Substitutions in a minibinder against a bacterial diguanylate cyclase

The target was a bacterial diguanylate cyclase: MKVLLIDDSPDALAVAKARLSKEQLSIITAGGGVAGLETARREIPDLILLDVDMPDMSGFDVCRELKADPELCMIPVLFLSGVTTPEDKVRGLDLGAVDYVAKPFDAFELRARVRAALRTKHLQDLLIEHAHIDPLTGLPNRRALMERLQCEWARIKRHGGEMSFIMADLDHFKSVNDLYGHHVGDKLLQEAARVIAEQCRDNDLPSRYGGEEFSIIVPDEPAQTALYLAERCRRKIEECCVVIRDEKIRVTASFGISDSQGVSSIEEMLRRADEALYWSKKAGRNQVQTNFAKNTPTIAPTDSLPLQMPDQPAANQ

The starting binder was: MSDREIRRIVRRFQKRFAARHPSVKVQVRSPGDDPDDDLVYPVFRNFEDFQEFIREAVRELERAAEE

Computed backbone of the complex, before any changes:
């Protein structure tokens, strides 16, 4: 377990670190509010002990920034305060801190509250693991997706029916992180997740597949429904922006669609969607492509056949 | 507390949470006749509801551990 101590006083840091030395913890320190936020973003600690009175930023301002950051907002915050009014206590709790410790602190009280806060962190981690939720976006995670795919596949094989699968990837997402930092990239991921979830019907399962990739299971509907859904998502993502310091930051997404018709396994269905996604990227991004195994009648004119690109270049070899 | 007990508590809580929060949809899939085997998938449409879900669920797990 990694604990970050944020305090502008070197003596206070030394005392707190000494008081926690027997707890088998990795202790990290930061000498002020700005340095504390930078360290928290870099190290992603399991618990933050946060002094209220600091010259560069108050602990309340630091806590507000932590709770506004999707990657940091779930980290428990313990305030360390030399003056504890009922108003300050309420203010800290309203900002989302889990507790406070008055200065000068008793070693047993500090240890007890740190252990309680770390227990809260452990329970959050267990919850996320068992709920199968992506902590950044609040979408179902890859495990939830695979579990639902297996359930829908079994149902189709037993009772008939169909499903479609959509794979999506944010265009040029690495460039956004490189230009604006990963914090801005995370906000774009949250915005994309929100947009995708809004377009889904109650039976559709959106998920974060990984990194900058999203997926949607579209059960019990014709493949046309998945095409309309993917195109709505594409258009809505293109229309949205994240505003950072008066700059509007936009992103587009590319999509690949497959379905269960004529497909022998979940793995094949996923592979076909991934291939279609690759074709969307190669064709210029910001578009939807399909790769259906149960295919086009062989007699159709060539100019009406493909939503797919020609054969892939040998770049993968 | 065992992983099975945690999963059961989490599933029950996900259903109750969605009933109180219209912006959260819960998909339930029943692979068999036993409701304890139900698969439950919450879909959050805003991050604030996700944060509230985590806070309330942690309180639920803490209460269960006291029993």
């Amino acid at each position: 377990m990694k604990v970050l101590l944020i305090d502008d006083s070197p003596d206070a840091l030394a005392v707190a670190k000494a008081r926690l030395s027997k707890e088998q913890l990795s202790i990290i320190t930061a000498g002020g509010g700005v340095a504390g936020l930078e360290t928290a973003r870099r190290e992603i600690p399991d618990l933050i002990l946060l002094d209220v009175d600091m010259p560069d930023m108050s602990g309340f301002d630091v806590c507000r920034e932590l709770k506004a950051d999707p990657e940091l907002c779930m980290i428990p915050v313990l305030f360390l305060s030399g003056v504890t009014t009922p108003e300050d206590k309420v203010r800290g709790l309203d900002l989302g801190a889990v507790d406070y410790v008055a200065k000068p602190f008793d070693a047993f009280e500090l240890r007890a509250r740190v252990r309680a806060a770390l227990r809260t962190k452990h329970l959050q981690d267990l919850l996320i693991e068992h709920a199968h939720i992506d902590p950044l976006t609040g979408l179902p995670n890859r495990r939830a997706l695979m579990e639902r795919l297996q359930c829908e596949w079994a149902r189709i094989k037993r009772h008939g029916g169909e499903m479609s699968f959509i794979m999506a990837d944010l265009d040029h997402f690495k460039s956004v992180n490189d230009l604006y930092g990963h914090h801005v990239g995370d906000k774009l991921l949250q915005e994309a997740a929100r947009v995708i979830a809004e377009q889904c019907r109650d039976n559709d399962l959106p998920s974060r597949y990984g990194g900058e990739e999203f997926s949607i299971i579209v059960p019990d509907e014709p493949a046309q429904t998945a095409l309309y859904l993917a195109e709505r998502c594409r258009r809505k993502i293109e229309e949205c922006c994240v505003v950072i310091r008066d700059e509007k930051i936009r992103v587009t997404a590319s999509f690949g669609i497959s379905d269960s018709q004529g497909v022998s396994s979940i793995e094949e269905m996923l592979r076909r969607a991934d291939e279609a996604l690759y074709w969307s990227k190669k064709a210029g991004r910001n578009q939807v492509q399909t790769n259906f195994a149960k295919n086009t009648p062989t007699i159709a004119p060539t100019d009406s056949l493909p939503l797919q690109m020609p054969d892939q270049p040998a770049a993968n070899q | 507390m065992s992983d099975r007990e945690i999963r059961r508590i989490v599933r029950r809580f996900q259903k109750r949470f969605a009933a109180r929060h219209p912006s959260v949809k819960v998909q339930v899939r029943s692979p068999g006749d036993d409701p304890d085997d139900d698969l439950v998938y919450p879909v959050f449409r805003n991050f604030e509801d996700f944060q509230e879900f985590i806070r309330e669920a942690v309180r639920e797990l803490e209460r269960a551990a006291e029993e």

All structures and outcomes here were computed predictions, with nothing measured in a laboratory.

For binding to the target, the first step, V10I+F50Y, was predicted to be neutral. Binder Ile10 kept valine's contacts with target Leu127, His130 and Ala131, and binder Tyr50 lay against target Ile133, Pro135 and Gly138 as phenylalanine had. Both sites seemed to accept a slightly larger relative. The starting design remained the running best.

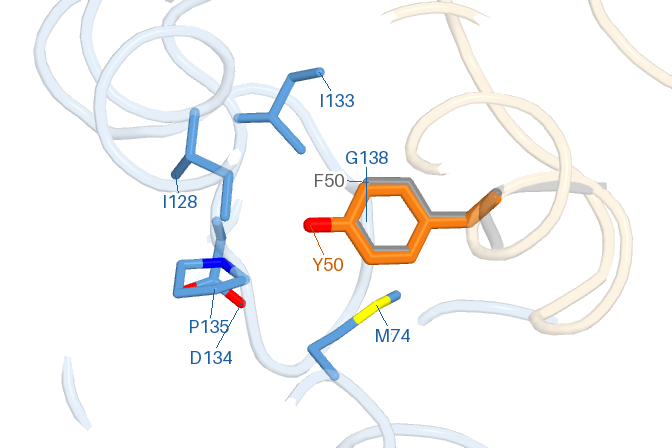
F50Y beside target Ile133, Pro135 and Gly138, with the old side chain gray, the new one orange and target residues blue. In every panel, a dashed line is a polar contact in that particular model; the text goes by what most predictions agree on, which may be fewer bonds.

With I6V+F44K+F50D, the binder was predicted to bind far less readily. Binder Ile6 had touched target His130, while both phenylalanines had covered the target loop at Ile133 and Gly138. The variant could not be placed reliably, but putting charges against this largely nonpolar patch was a plausible cause.

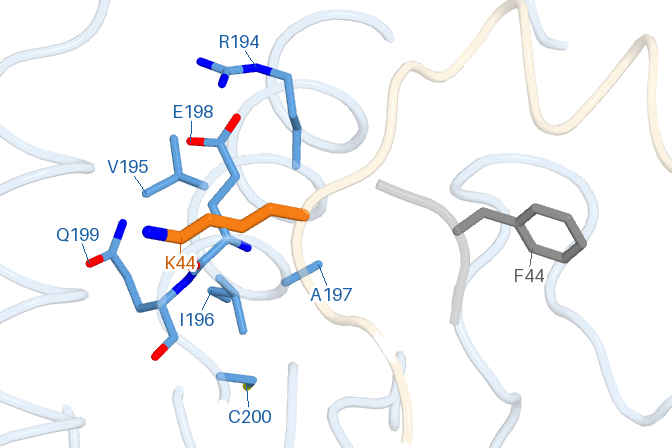
F44K, with the variant laid onto the earlier design's pose, near target Arg194 through Cys200.

Under D3I+R45V+Q51A, recognition of the target was expected to deteriorate. Binder Arg45 had hydrogen-bonded to the backbone of target Cys200, which a valine side chain cannot do, whereas binder Asp3 and Gln51 had only grazed the target. No dependable arrangement emerged, leaving the cause uncertain.

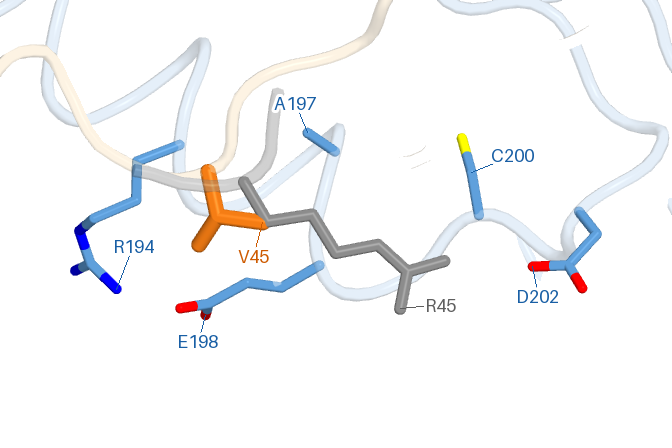
R45V near target Ala197, Cys200 and Asp202.

D3S+F47W+E62L was modelled as neutral for binding and was not kept. Binder Ser3 formed a hydrogen bond to target His130, binder Trp47 exchanged target Pro70 for Thr137, and binder Leu62 reached target Arg119 as well as Leu123. Binder Val10 lost target His130, so gains and losses may have cancelled.

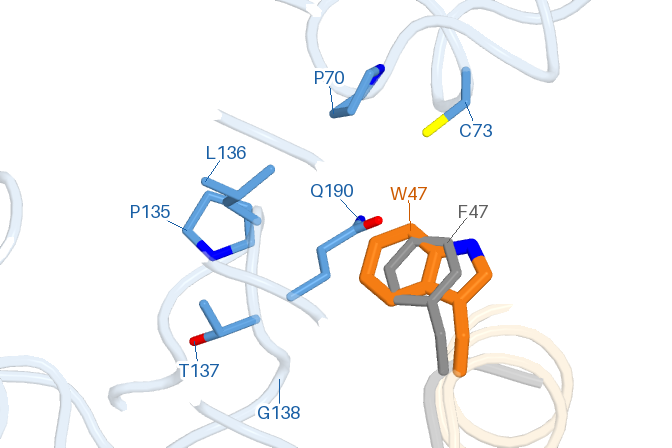
F47W among target Pro70, Cys73, Leu136, Thr137 and Gln190.

Carrying R29M+R45E+I54P, the binder was predicted to engage the target much less readily. No trustworthy placement was found. Methionine could not preserve the salt bridge from binder Arg29 to target Glu152, and glutamate reversed the charge of binder Arg45. Proline probably also distorted the binder's second helix, where Ile54 had rested on target Met74, Gln124 and Leu127. Any of these could have contributed.

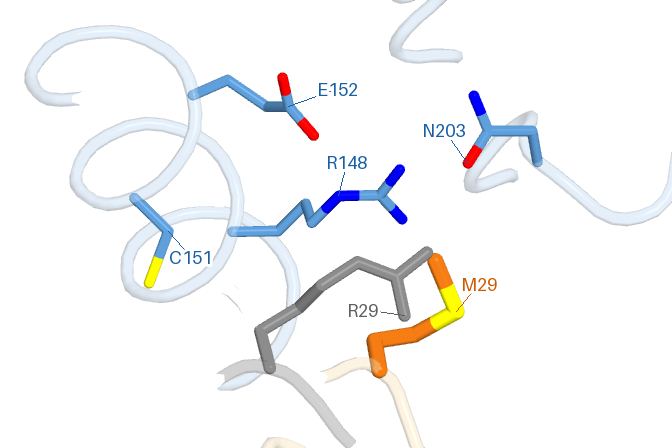
R29M near target Arg148, Cys151 and Glu152.

With K25R+Y41F made, recognition was expected to improve, and this became the running best. Binder Arg25 added a salt bridge to target Asp202, which lysine had merely touched. Binder Phe41, lacking tyrosine's hydroxyl, kept target Ala144, Arg148 and Leu205 and added Glu147. Either charge pairing or closer packing along the binder's strands might have explained the gain.

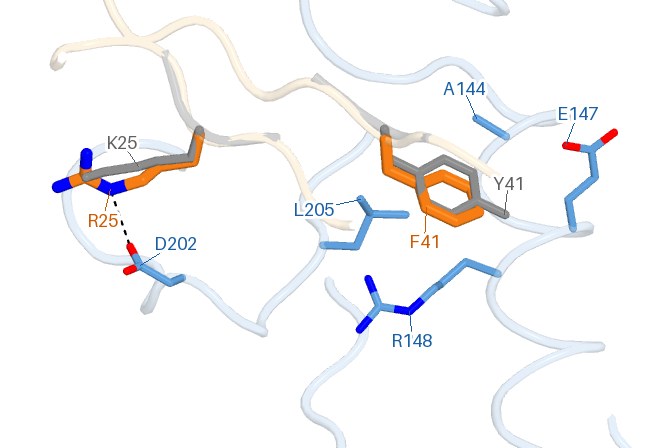
K25R+Y41F with target Ala144, Glu147, Arg148, Asp202 and Leu205.

For predicted binding, D3A+A57G+E62A was highly beneficial, and all three substitutions were carried forward. Each smaller residue largely gave up a contact, with target His130, Leu127 and Leu123 respectively. Elsewhere, binder Gln14 and Phe53 gained target Ala131, the glutamine hydrogen-bonding to its backbone. Trimming side chains may have let the binder's helices settle differently, though no single substitution could be credited.

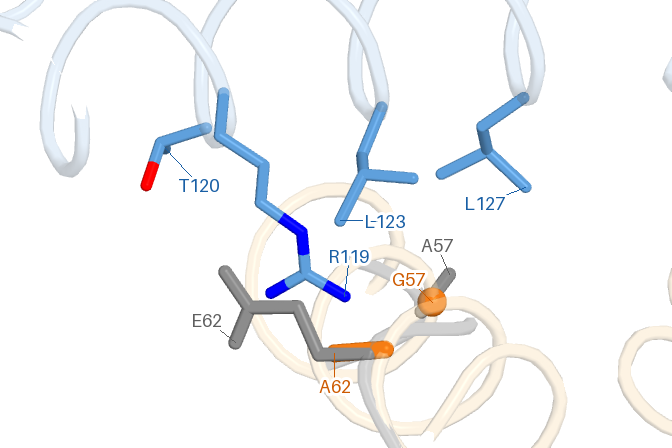
A57G+E62A facing target Arg119, Thr120, Leu123 and Leu127.

Given F41R+I54Y+L61M, the binder was computed to bind far less readily. Binder Arg41 made a salt bridge with target Glu147 but lost the ring's packing against target Arg148 and Leu205. Binder Tyr54 lost target Leu127 and Ile128, suggesting that a large polar ring fitted poorly where isoleucine had sat. Binder Met61 added target Leu126, evidently without compensating.

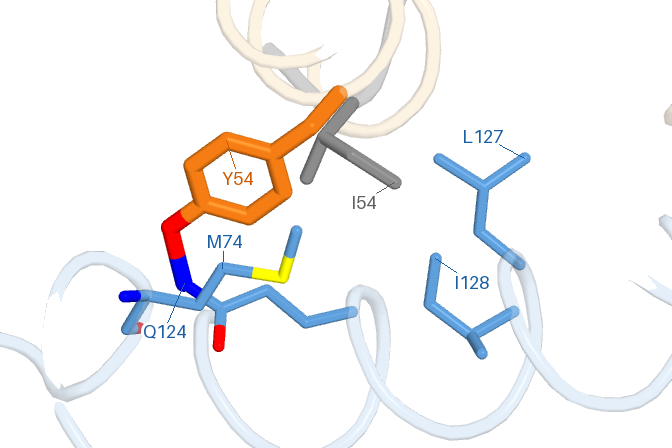
I54Y beside target Met74, Gln124, Leu127 and Ile128.

After I6V+F41D, recognition was expected to continue essentially unaltered, and the running best stood. Binder Val6 retained target Leu126 and His130, while binder Asp41 kept only target Leu205 of the ring's partners. New contacts elsewhere, including a salt bridge from binder Arg7 to target Glu147, may have offset the lost packing.

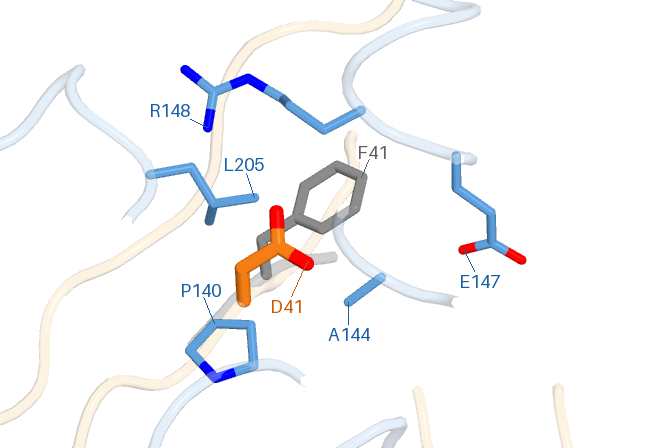
F41D near target Ala144, Glu147, Arg148 and Leu205.

For binding, R25K+A62E was predicted to be neutral, so neither reversion was kept. In the running best, binder Arg25 hydrogen-bonded to the backbone of target Ala197 and Arg201; lysine bonded to that of target Cys200 instead. Binder Glu62 regained target Leu123. This suggested that neither Arg25 nor Ala62 was indispensable to the binder's earlier gains.

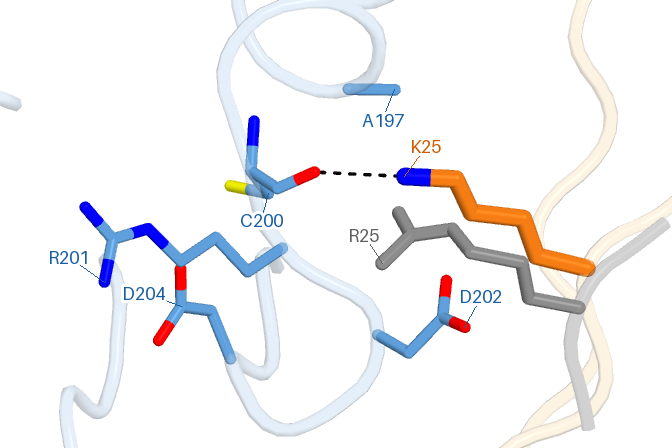
R25K near target Ala197, Cys200, Arg201 and Asp202.

With Q14W+Q27Y+P42V, the binder was modelled as binding much less readily. Binder Trp14 lost glutamine's hold on target Ala131. Binder Tyr27 bonded along the target backbone from Arg201 to Asp204 but gave up the hydrogen bond to target Arg148, while binder position 42 stayed marginal. The aromatic rings may have been poor replacements for slim, flexible glutamines.

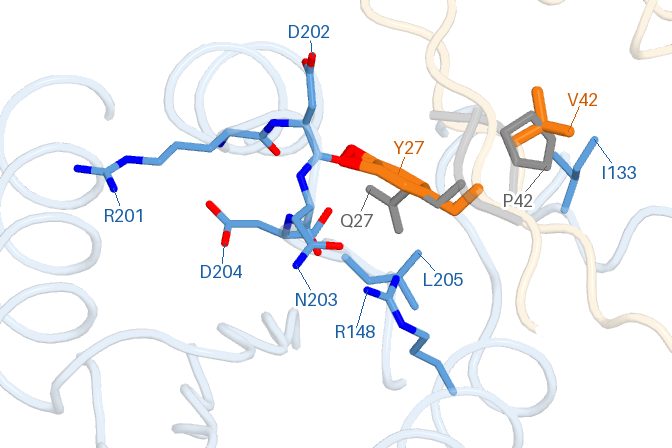
Q27Y+P42V with target Ile133, Arg148 and Arg201 through Leu205.

Under A3L+R7K+F50M, predicted recognition stayed about the same, and the step was set aside. Binder Leu3 settled against target His130, and binder Lys7 still touched that residue but lost arginine's bond to its backbone. Binder Met50 held target Ile133 and Pro135 while losing Met74 and Gly138, so a flexible nonpolar chain appeared adequate there.

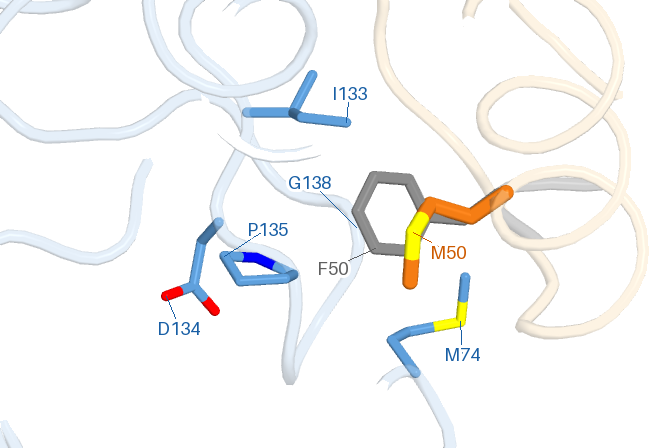
F50M beside target Met74, Ile133, Pro135 and Gly138.

A3E+P42L was computed to be beneficial for binding and gave the new running best. The contacts did not readily explain why. Binder Glu3, replacing an alanine that skimmed target His130, sat near the like-charged target Glu129, and binder Leu42 was as peripheral as proline. Elsewhere, binder Arg45 gained target Ala197 and binder Gln14 lost its hydrogen bond.

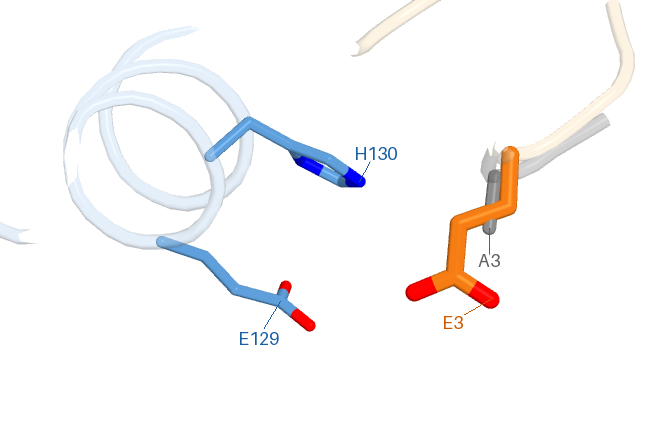
A3E near target Glu129 and His130.

Bearing F41G+F47I, the binder was predicted to bind far less readily. Binder Phe41 had covered the target patch around Ala144 and Leu205, and binder Phe47 had met target Pro70 and Cys73. Neither replacement held a lasting contact. Since aspartate had been tolerated at binder position 41, glycine's flexibility in a strand or the loss of both patches together was a likelier cause than removal of that ring alone.

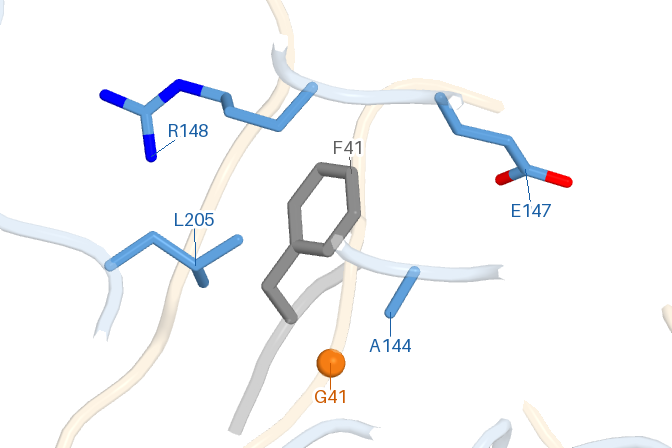
F41G opposite target Ala144, Glu147, Arg148 and Leu205.

With F13I+I54V made, recognition was expected to remain much as before, and the running best was retained. Binder Val54 kept target Met74, Gln124 and Ile128 but lost Leu127, which binder Ile13 now met more fully than phenylalanine had. One helix may have made up for the other.

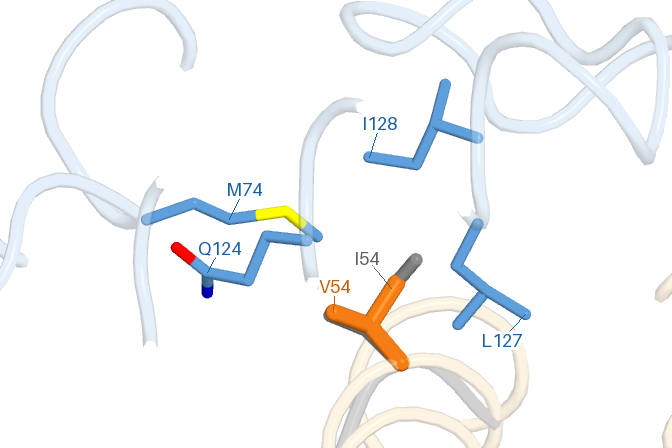
I54V among target Met74, Gln124, Leu127 and Ile128.

For binding to the target, E3T+Q14V was predicted to be detrimental. Binder Thr3 removed the like-charge pairing with target Glu129 but only brushed His130. Binder Val14 lost target Ala131, and binder Phe41 lost target Glu147. Valine may have lacked glutamine's reach, although the two substitutions were not separated.

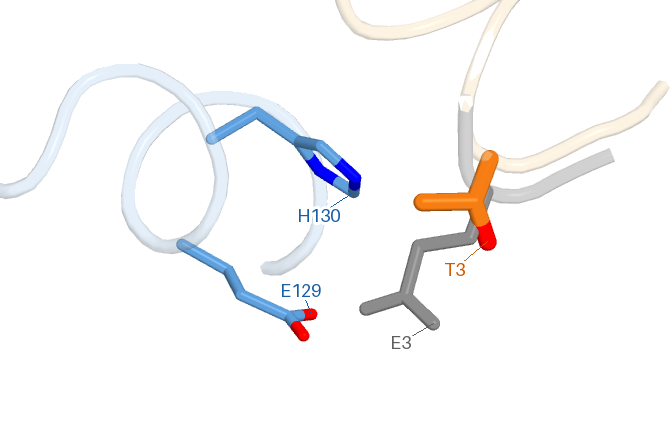
E3T beside target Glu129 and His130.

The best design overall carried D3E+K25R+Y41F+P42L+A57G+E62A relative to the start and was predicted to bind far better, with a confidently modelled interface: MSEREIRRIVRRFQKRFAARHPSVRVQVRSPGDDPDDDLVFLVFRNFEDFQEFIREGVRELARAAEE

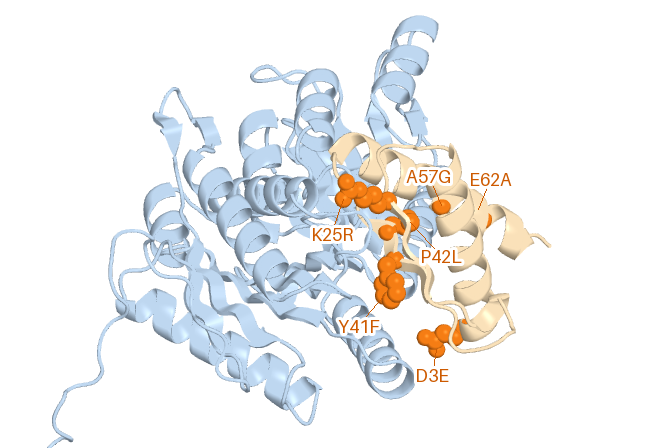
The final complex, with the target pale blue, the binder pale orange and side chains that differ from the start as orange spheres.

Taken together, the predictions favored nonpolar coverage of the target helix from Leu123 to Ala131, supplied by binder Ile6, Val10, Phe53, Ile54, Val58 and Leu61, with the small Gly57 arriving in the largest gain. Binder position 54 suited isoleucine or valine. Binder position 50 accepted phenylalanine, tyrosine or methionine against target Ile133 and Pro135, and position 47 accepted phenylalanine or tryptophan against target Cys73. Phenylalanine served at binder position 41, although aspartate was tolerated.

The favored polar contacts came from binder Gln14 at target Ala131, binder Gln27 at target Arg148 and the Asp202 loop, binder Arg29 at target Glu152, and arginine or lysine at binder position 25 beside target Cys200. The predictions disfavored combinations that put charges at binder positions 44 and 50, proline or tyrosine at 54, or glycine at 41 with isoleucine at 47, as well as those replacing binder Gln14, Gln27 or Arg45. Each of these preferences was inferred from substitutions made in groups.